The target is a metalloendopeptidase from Paenibacillus larvae that is related to anthrax toxin lethal factor, and the sequence used here may be just one of its domains. The site is a largely hydrophobic surface formed by helices and bordered by loops.

Target sequence: MKLYTLFHEFGHTVDHLLFDNISLEEEFSEIYEEEKDKITIEDYIKIDSEEFFAGIFGYLYSPYPQIREQIQREAPKTCEFIKNLVENYQPDESTEAA

The binder is a nanobody, numbered sequentially along its chain rather than by an antibody convention.

Starting sequence: QVQLVESGGGSVQAGGSLRLSCAASGSISSFKMMAWFRQAPGKGREGVAVIILGLTFYDAVKGRFTISQDNAKNTLYLQMNSLKPEDTAMYYCAASKPLRLGDGAGSPEEYDYWGQGTQVTVSS

Predicted structure:
Amino acid sequence: MKLYTLFHEFGHTVDHLLFDNISLEEEFSEIYEEEKDKITIEDYIKIDSEEFFAGIFGYLYSPYPQIREQIQREAPKTCEFIKNLVENYQPDESTEAA
Amino acid sequence: QVQLVESGGGSVQAGGSLRLSCAASGSISSFKMMAWFRQAPGKGREGVAVIILGLTFYDAVKGRFTISQDNAKNTLYLQMNSLKPEDTAMYYCAASKPLRLGDGAGSPEEYDYWGQGTQVTVSS
């Protein structure tokens, strides 16, 4: 499995499971519509807001500094949106109580 | 400074189970990533299981091990079932405050905080 594909799919899990499909909410959809045509790194993730969220998540936390710098330059609002979600996320204290 | 301390290691016969614990001296909710690594004699450290943002992100031993965390107790767990002699190793708890997806979160270089390890020995 390609490393980026794994990060991309984890980005979907973050969107859907942790943030309750936040990529479909109006705030993110507006950012997506504004920035989808400004990126040059990949065409596939432009197809809808869910793929844009997951794809940008994967590039934003990529191990390659040049990739991280490029995506933050090209889609700054999307990157800031995602960083705020991740940085402010605190798991529920009783999530793993079993 | 947050410290990580593993416990629960020991000797067990093949097919048995062990539960490892990793107690943190501070809040583990500040870590974006936590993981278990292991090191067999003469081998490098290898990733066993990872939690990222509170979600299990396995690098599986074919479903035999389960990672979990209890934020209220500041403890990370590794439930090890169907143990085999090749699982014999020193097991380490590791953590990172920033999110680093590197080599699938399986490289030791992605983690800044480490425990001293607990020995697991599986006899045939």

All structures and outcomes here are computed, and none has been tested in the laboratory. Each mutant carries one substitution and is compared with the template, meaning the best design so far.

L99T, in CDR3, is predicted to be very harmful. The binder's Leu99 lies against the target's Phe57 and Tyr61, and with threonine the complex can no longer be modelled reliably. A shorter, more polar side chain probably covers these aromatic rings poorly.

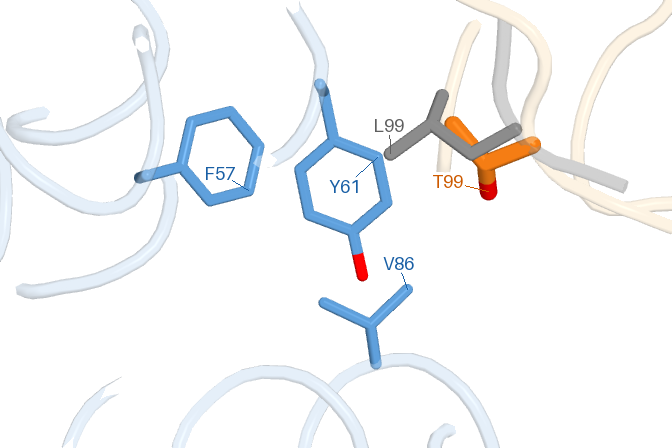
Close-up of L99T near target Phe57, Tyr61 and Val86, with the old side chain in gray, the new one in orange and target residues in blue. Dashes in these pictures mark polar contacts in a single prediction; a bond that most other predictions lack is treated as absent in the text.

L101I, also in CDR3, is predicted to be neutral. Leucine meets the target's Phe7, Phe57 and Tyr61, and isoleucine keeps Phe7 and Tyr61 but loses Phe57. Meanwhile the binder's own Phe57, in CDR2, gains contact with target Phe7, which may compensate. The template keeps leucine.

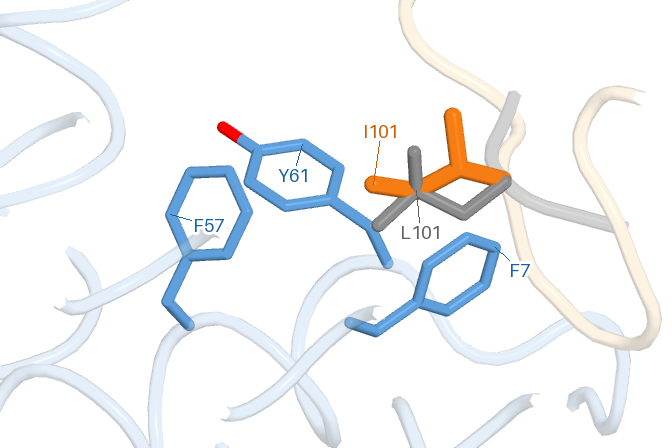
L101I with target Phe7, Phe57 and Tyr61.

G102I is disfavored by the calculation. The binder's Gly102 only grazes the target's Leu3, Phe7 and Pro63, and the mutant has no dependable placement on the target. Isoleucine might seem a good match for such nonpolar neighbors, but it may be too bulky for this part of CDR3.

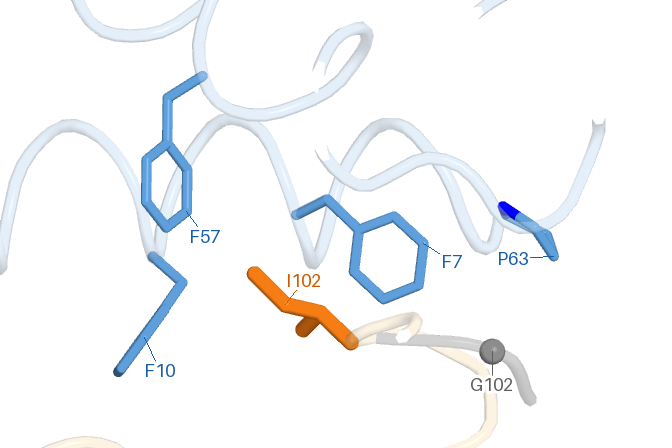
G102I laid onto the template's pose, with target Phe7, Phe10, Phe57 and Pro63.

With K32R, in CDR1, predicted binding is weaker. The binder's Lys32 rests against the target's Val86 and Glu87, whereas the arginine mutant yields no trustworthy complex. Both residues are positive, so the slim shape of lysine may matter, with arginine's broad guanidinium group fitting less well.

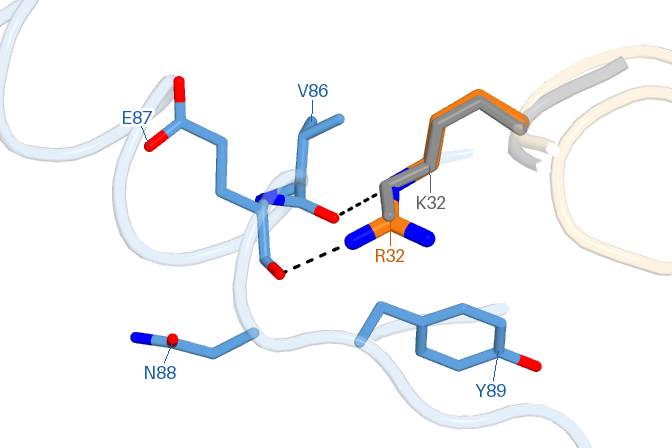
K32R with target Val86, Glu87, Asn88 and Tyr89.

L53N is predicted to impair binding severely. The binder's Leu53, in CDR2, nestles among the target's Leu18, Val86 and Tyr89, and asparagine leaves the docking uncertain. Although it is close to leucine in size, its amide likely finds few hydrogen-bond partners on this greasy patch.

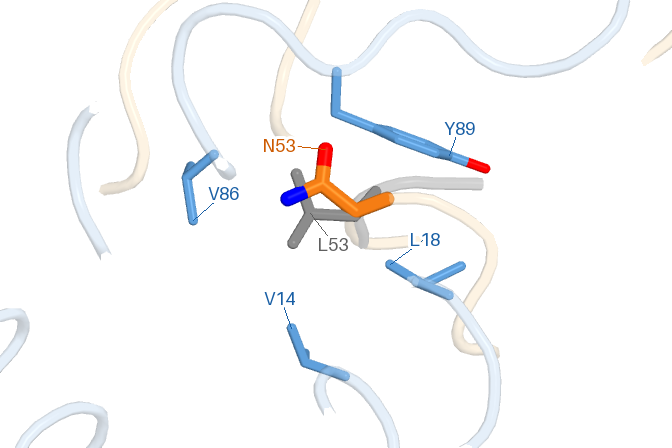
L53N laid onto the template's pose, with target Val14, Leu18, Val86 and Tyr89.

L53Q is likewise predicted to be highly deleterious. No convincing arrangement replaces leucine's contacts with target Leu18, Val86 and Tyr89. Glutamine reaches farther than asparagine, but it presumably brings the same cost of burying a polar group.

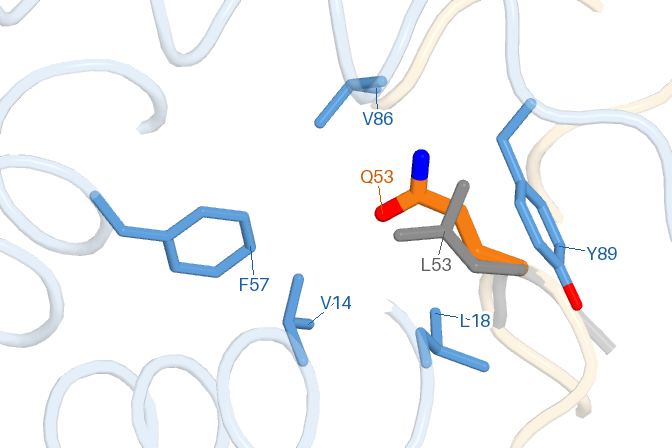
L53Q laid onto the template's pose, with target Val14, Leu18, Phe57, Val86 and Tyr89.

G102Y is predicted to be harmful. Where glycine brushes the target's Leu3, Phe7 and Pro63, tyrosine adds a large ring, and the binder's position becomes unreliable. Together with the isoleucine mutant, this suggests limited room for big side chains.

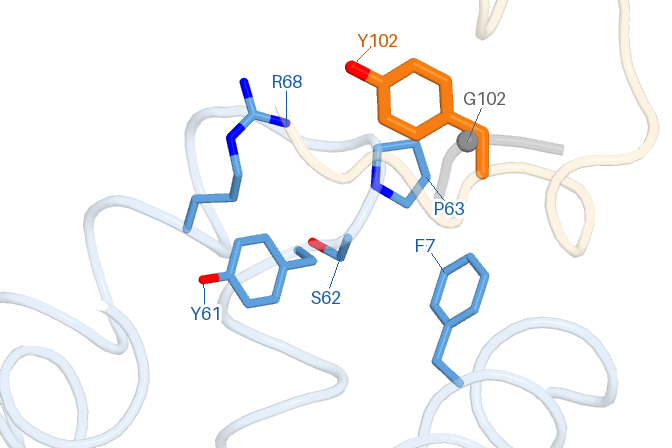
G102Y with target Phe7, Tyr61, Ser62, Pro63 and Arg68.

The calculation strongly disfavors L53G. Removing the side chain takes away the surface that meets target Leu18, Val86 and Tyr89, and no credible complex results. Avoiding a polar group is evidently not enough, as the space seems to need filling.

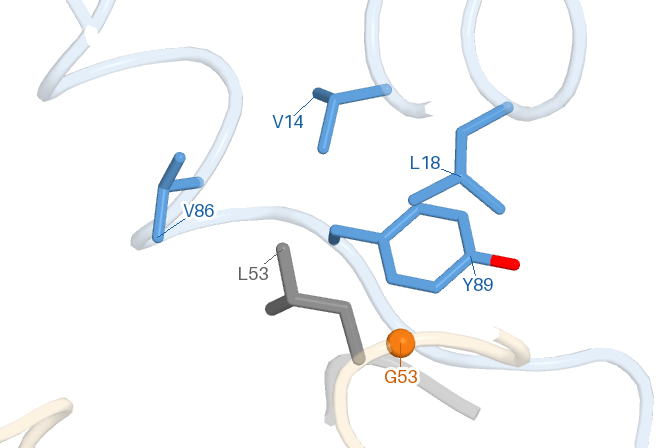
L53G laid onto the template's pose, with target Val14, Leu18, Val86 and Tyr89.

For L53R, predicted binding is much weaker. Arginine puts a long, charged side chain where leucine contacts the target's Leu18, Val86 and Tyr89, and the model cannot place the binder with confidence. Stripping water from a charge in such surroundings is usually costly.

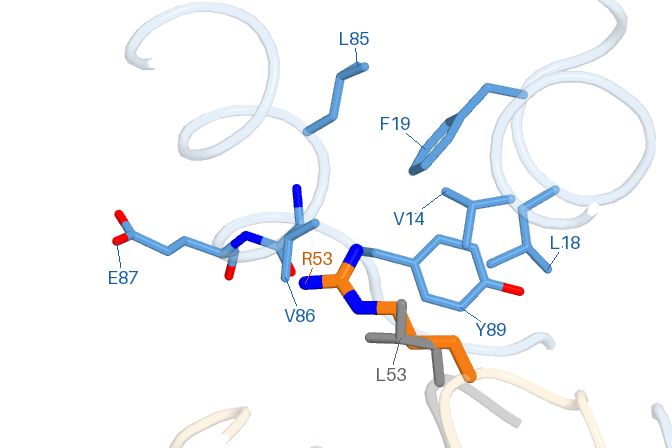
L53R laid onto the template's pose, with target Val14, Leu18, Val86, Glu87 and Tyr89.

L53W is predicted to be very harmful as well. Tryptophan is hydrophobic, yet it gives no reliable fit against target Leu18, Val86 and Tyr89. Its rigid double ring is probably too large, so this position appears to select for size and shape as well as nonpolar character.

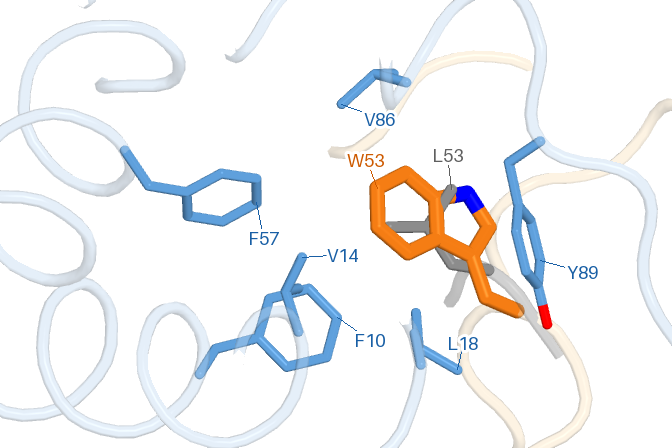
L53W with target Phe10, Val14, Leu18, Val86 and Tyr89.

K32A is predicted to impair binding greatly. Alanine is likely too short to reproduce lysine's contacts with target Val86 and Glu87, and the modelled complex is doubtful. It removes both reach and charge, so this mutant cannot separate their contributions. The template is still the starting design.

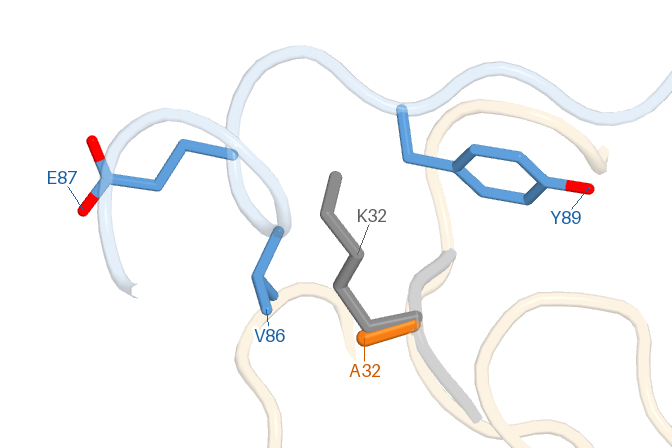
K32A laid onto the template's pose, with target Val86, Glu87 and Tyr89.

T56P is favored by the calculation. Neither threonine nor proline at this CDR2 position makes lasting contact with the target, so contacts do not explain the gain. Proline restricts the backbone and might steady the neighboring Leu55 and Phe57 of the binder, both of which face the target. This mutant becomes the template.

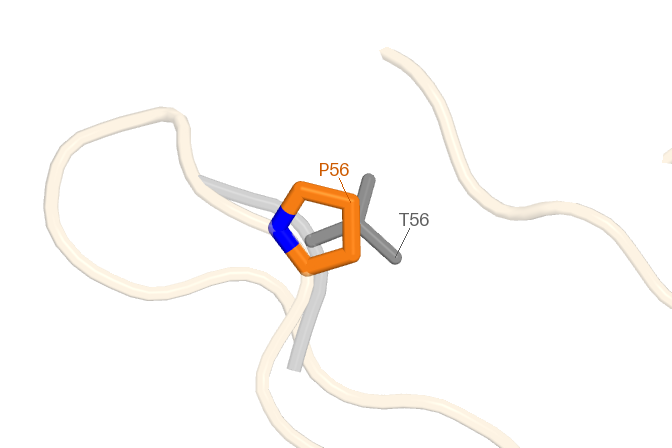
T56P, with no target residue close enough to be drawn.

S29W, in CDR1, is predicted to be beneficial. Serine only skims the target's Gln90, while tryptophan lies against its Pro91, and aromatic rings often pair well with proline. Elsewhere, the binder's Leu55 gains contact with target Thr13 and Val14, and its Leu53 loses Tyr89, so the benefit may not be purely local. Trp29 joins Pro56 in the template.

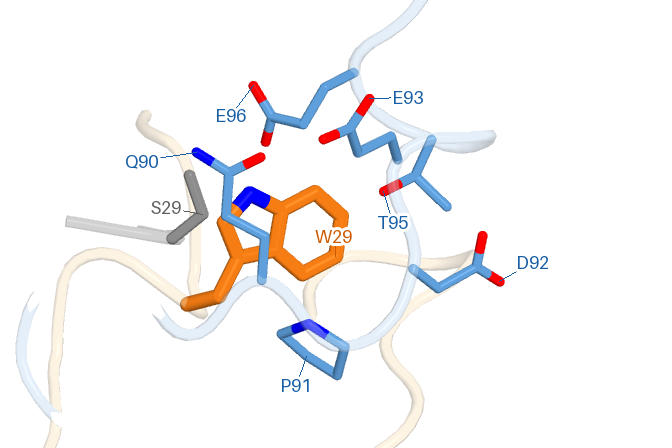
S29W with target Gln90, Pro91, Asp92, Glu93, Thr95 and Glu96.

With L101V, predicted binding is weaker. Valine preserves the template's contacts with target Phe7 and Tyr61, including a backbone-to-backbone hydrogen bond to Tyr61, but no longer reaches target Phe57. The binder also shifts, with its Leu53 regaining Tyr89 and its Leu55 losing Val14. Isoleucine gave up that same phenylalanine without penalty in the earlier template, so valine's smaller volume is the likelier cause. Leucine stays.

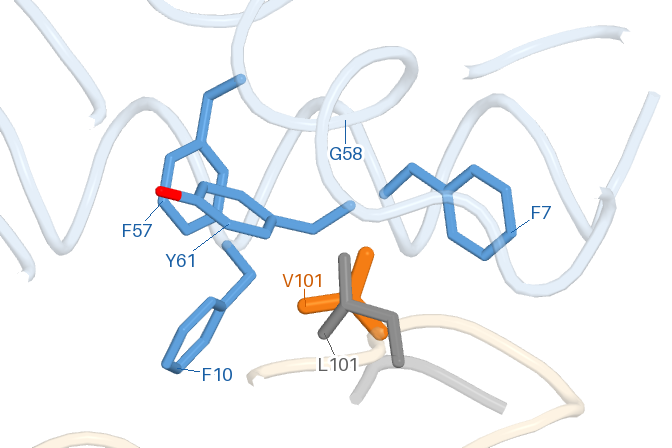
L101V with target Phe7, Phe10, Phe57, Gly58 and Tyr61.

G102T is predicted to improve binding. Glycine in this template grazes target Phe7, and threonine makes only glancing contact with Leu3 and Phe7. The clearer changes lie elsewhere: the binder's Arg100 now meets the target's Pro63 and Arg68, despite the like charges of the arginines, while the binder's Phe57 loses target Leu6. Threonine, smaller than isoleucine or tyrosine, may adjust the loop without crowding it, although those residues were tried on an earlier template. Thr102 is carried forward.

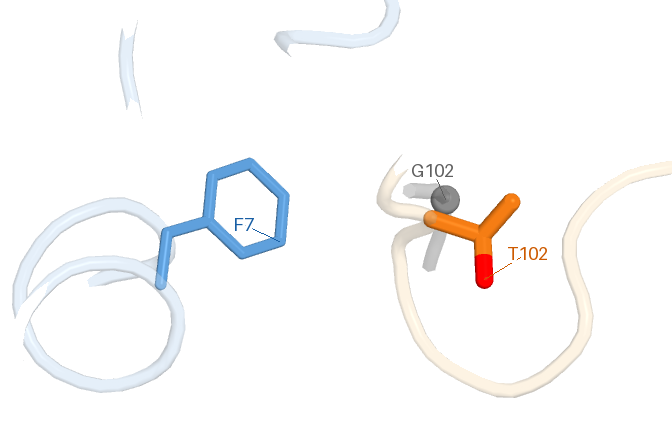
G102T with target Phe7.

F57V is predicted to be deleterious. The binder's Phe57 contacts the target's Phe7 and Phe10, but valine retains only Phe10, and the binder's Leu53 also loses target Val14. The larger aromatic side chain seems better able to span the neighboring rings, so the template keeps it.

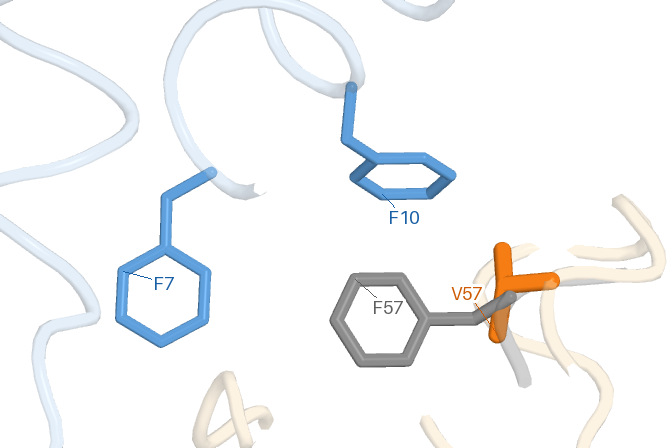
Binder substitution F57V with target Phe7 and Phe10.

The best design overall combines T56P, S29W and G102T. The calculation favors it over the starting design by a wide margin and models its interface with confidence.

Final sequence: QVQLVESGGGSVQAGGSLRLSCAASGSIWSFKMMAWFRQAPGKGREGVAVIILGLPFYDAVKGRFTISQDNAKNTLYLQMNSLKPEDTAMYYCAASKPLRLTDGAGSPEEYDYWGQGTQVTVSS

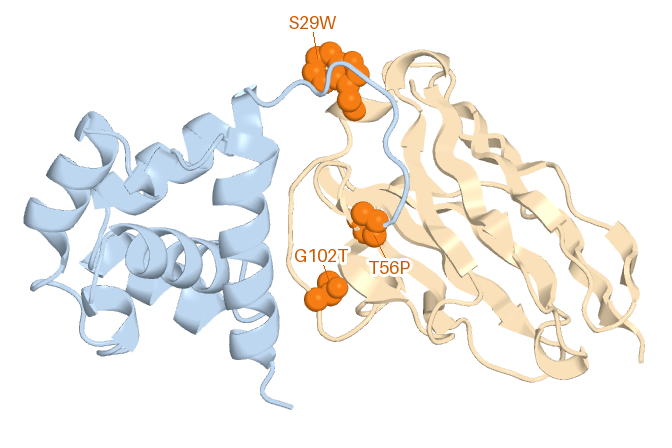
The whole final complex, with the target in pale blue, the binder in pale orange and the side chains that differ from the start as orange spheres.

Against this target, the predictions favor well-fitted hydrophobic side chains on the helices. In the final model, the binder's Leu53 sits against target Val14, Leu18 and Val86, its Leu99 against Tyr61, and its Phe57 against Phe7 and Phe10. Binder Leu101 lies among the target's aromatic rings, at a position that also tolerated isoleucine. The binder's Ile52 and Leu55 add nonpolar contact, and its framework residues Gln69 and Asn71 hydrogen-bond to target Thr95 and Glu93, though none of these was varied.

Around that core, the predictions favor tryptophan at binder position 29 beside target Gln90 and Pro91, lysine at 32 beside target Val86, proline at 56 and a modest threonine at 102. They disfavor polar, charged, tiny or oversized replacements for Leu53, threonine at 99, shrinking 57 or 101 to valine, arginine or alanine at 32, and bulky isoleucine or tyrosine at 102.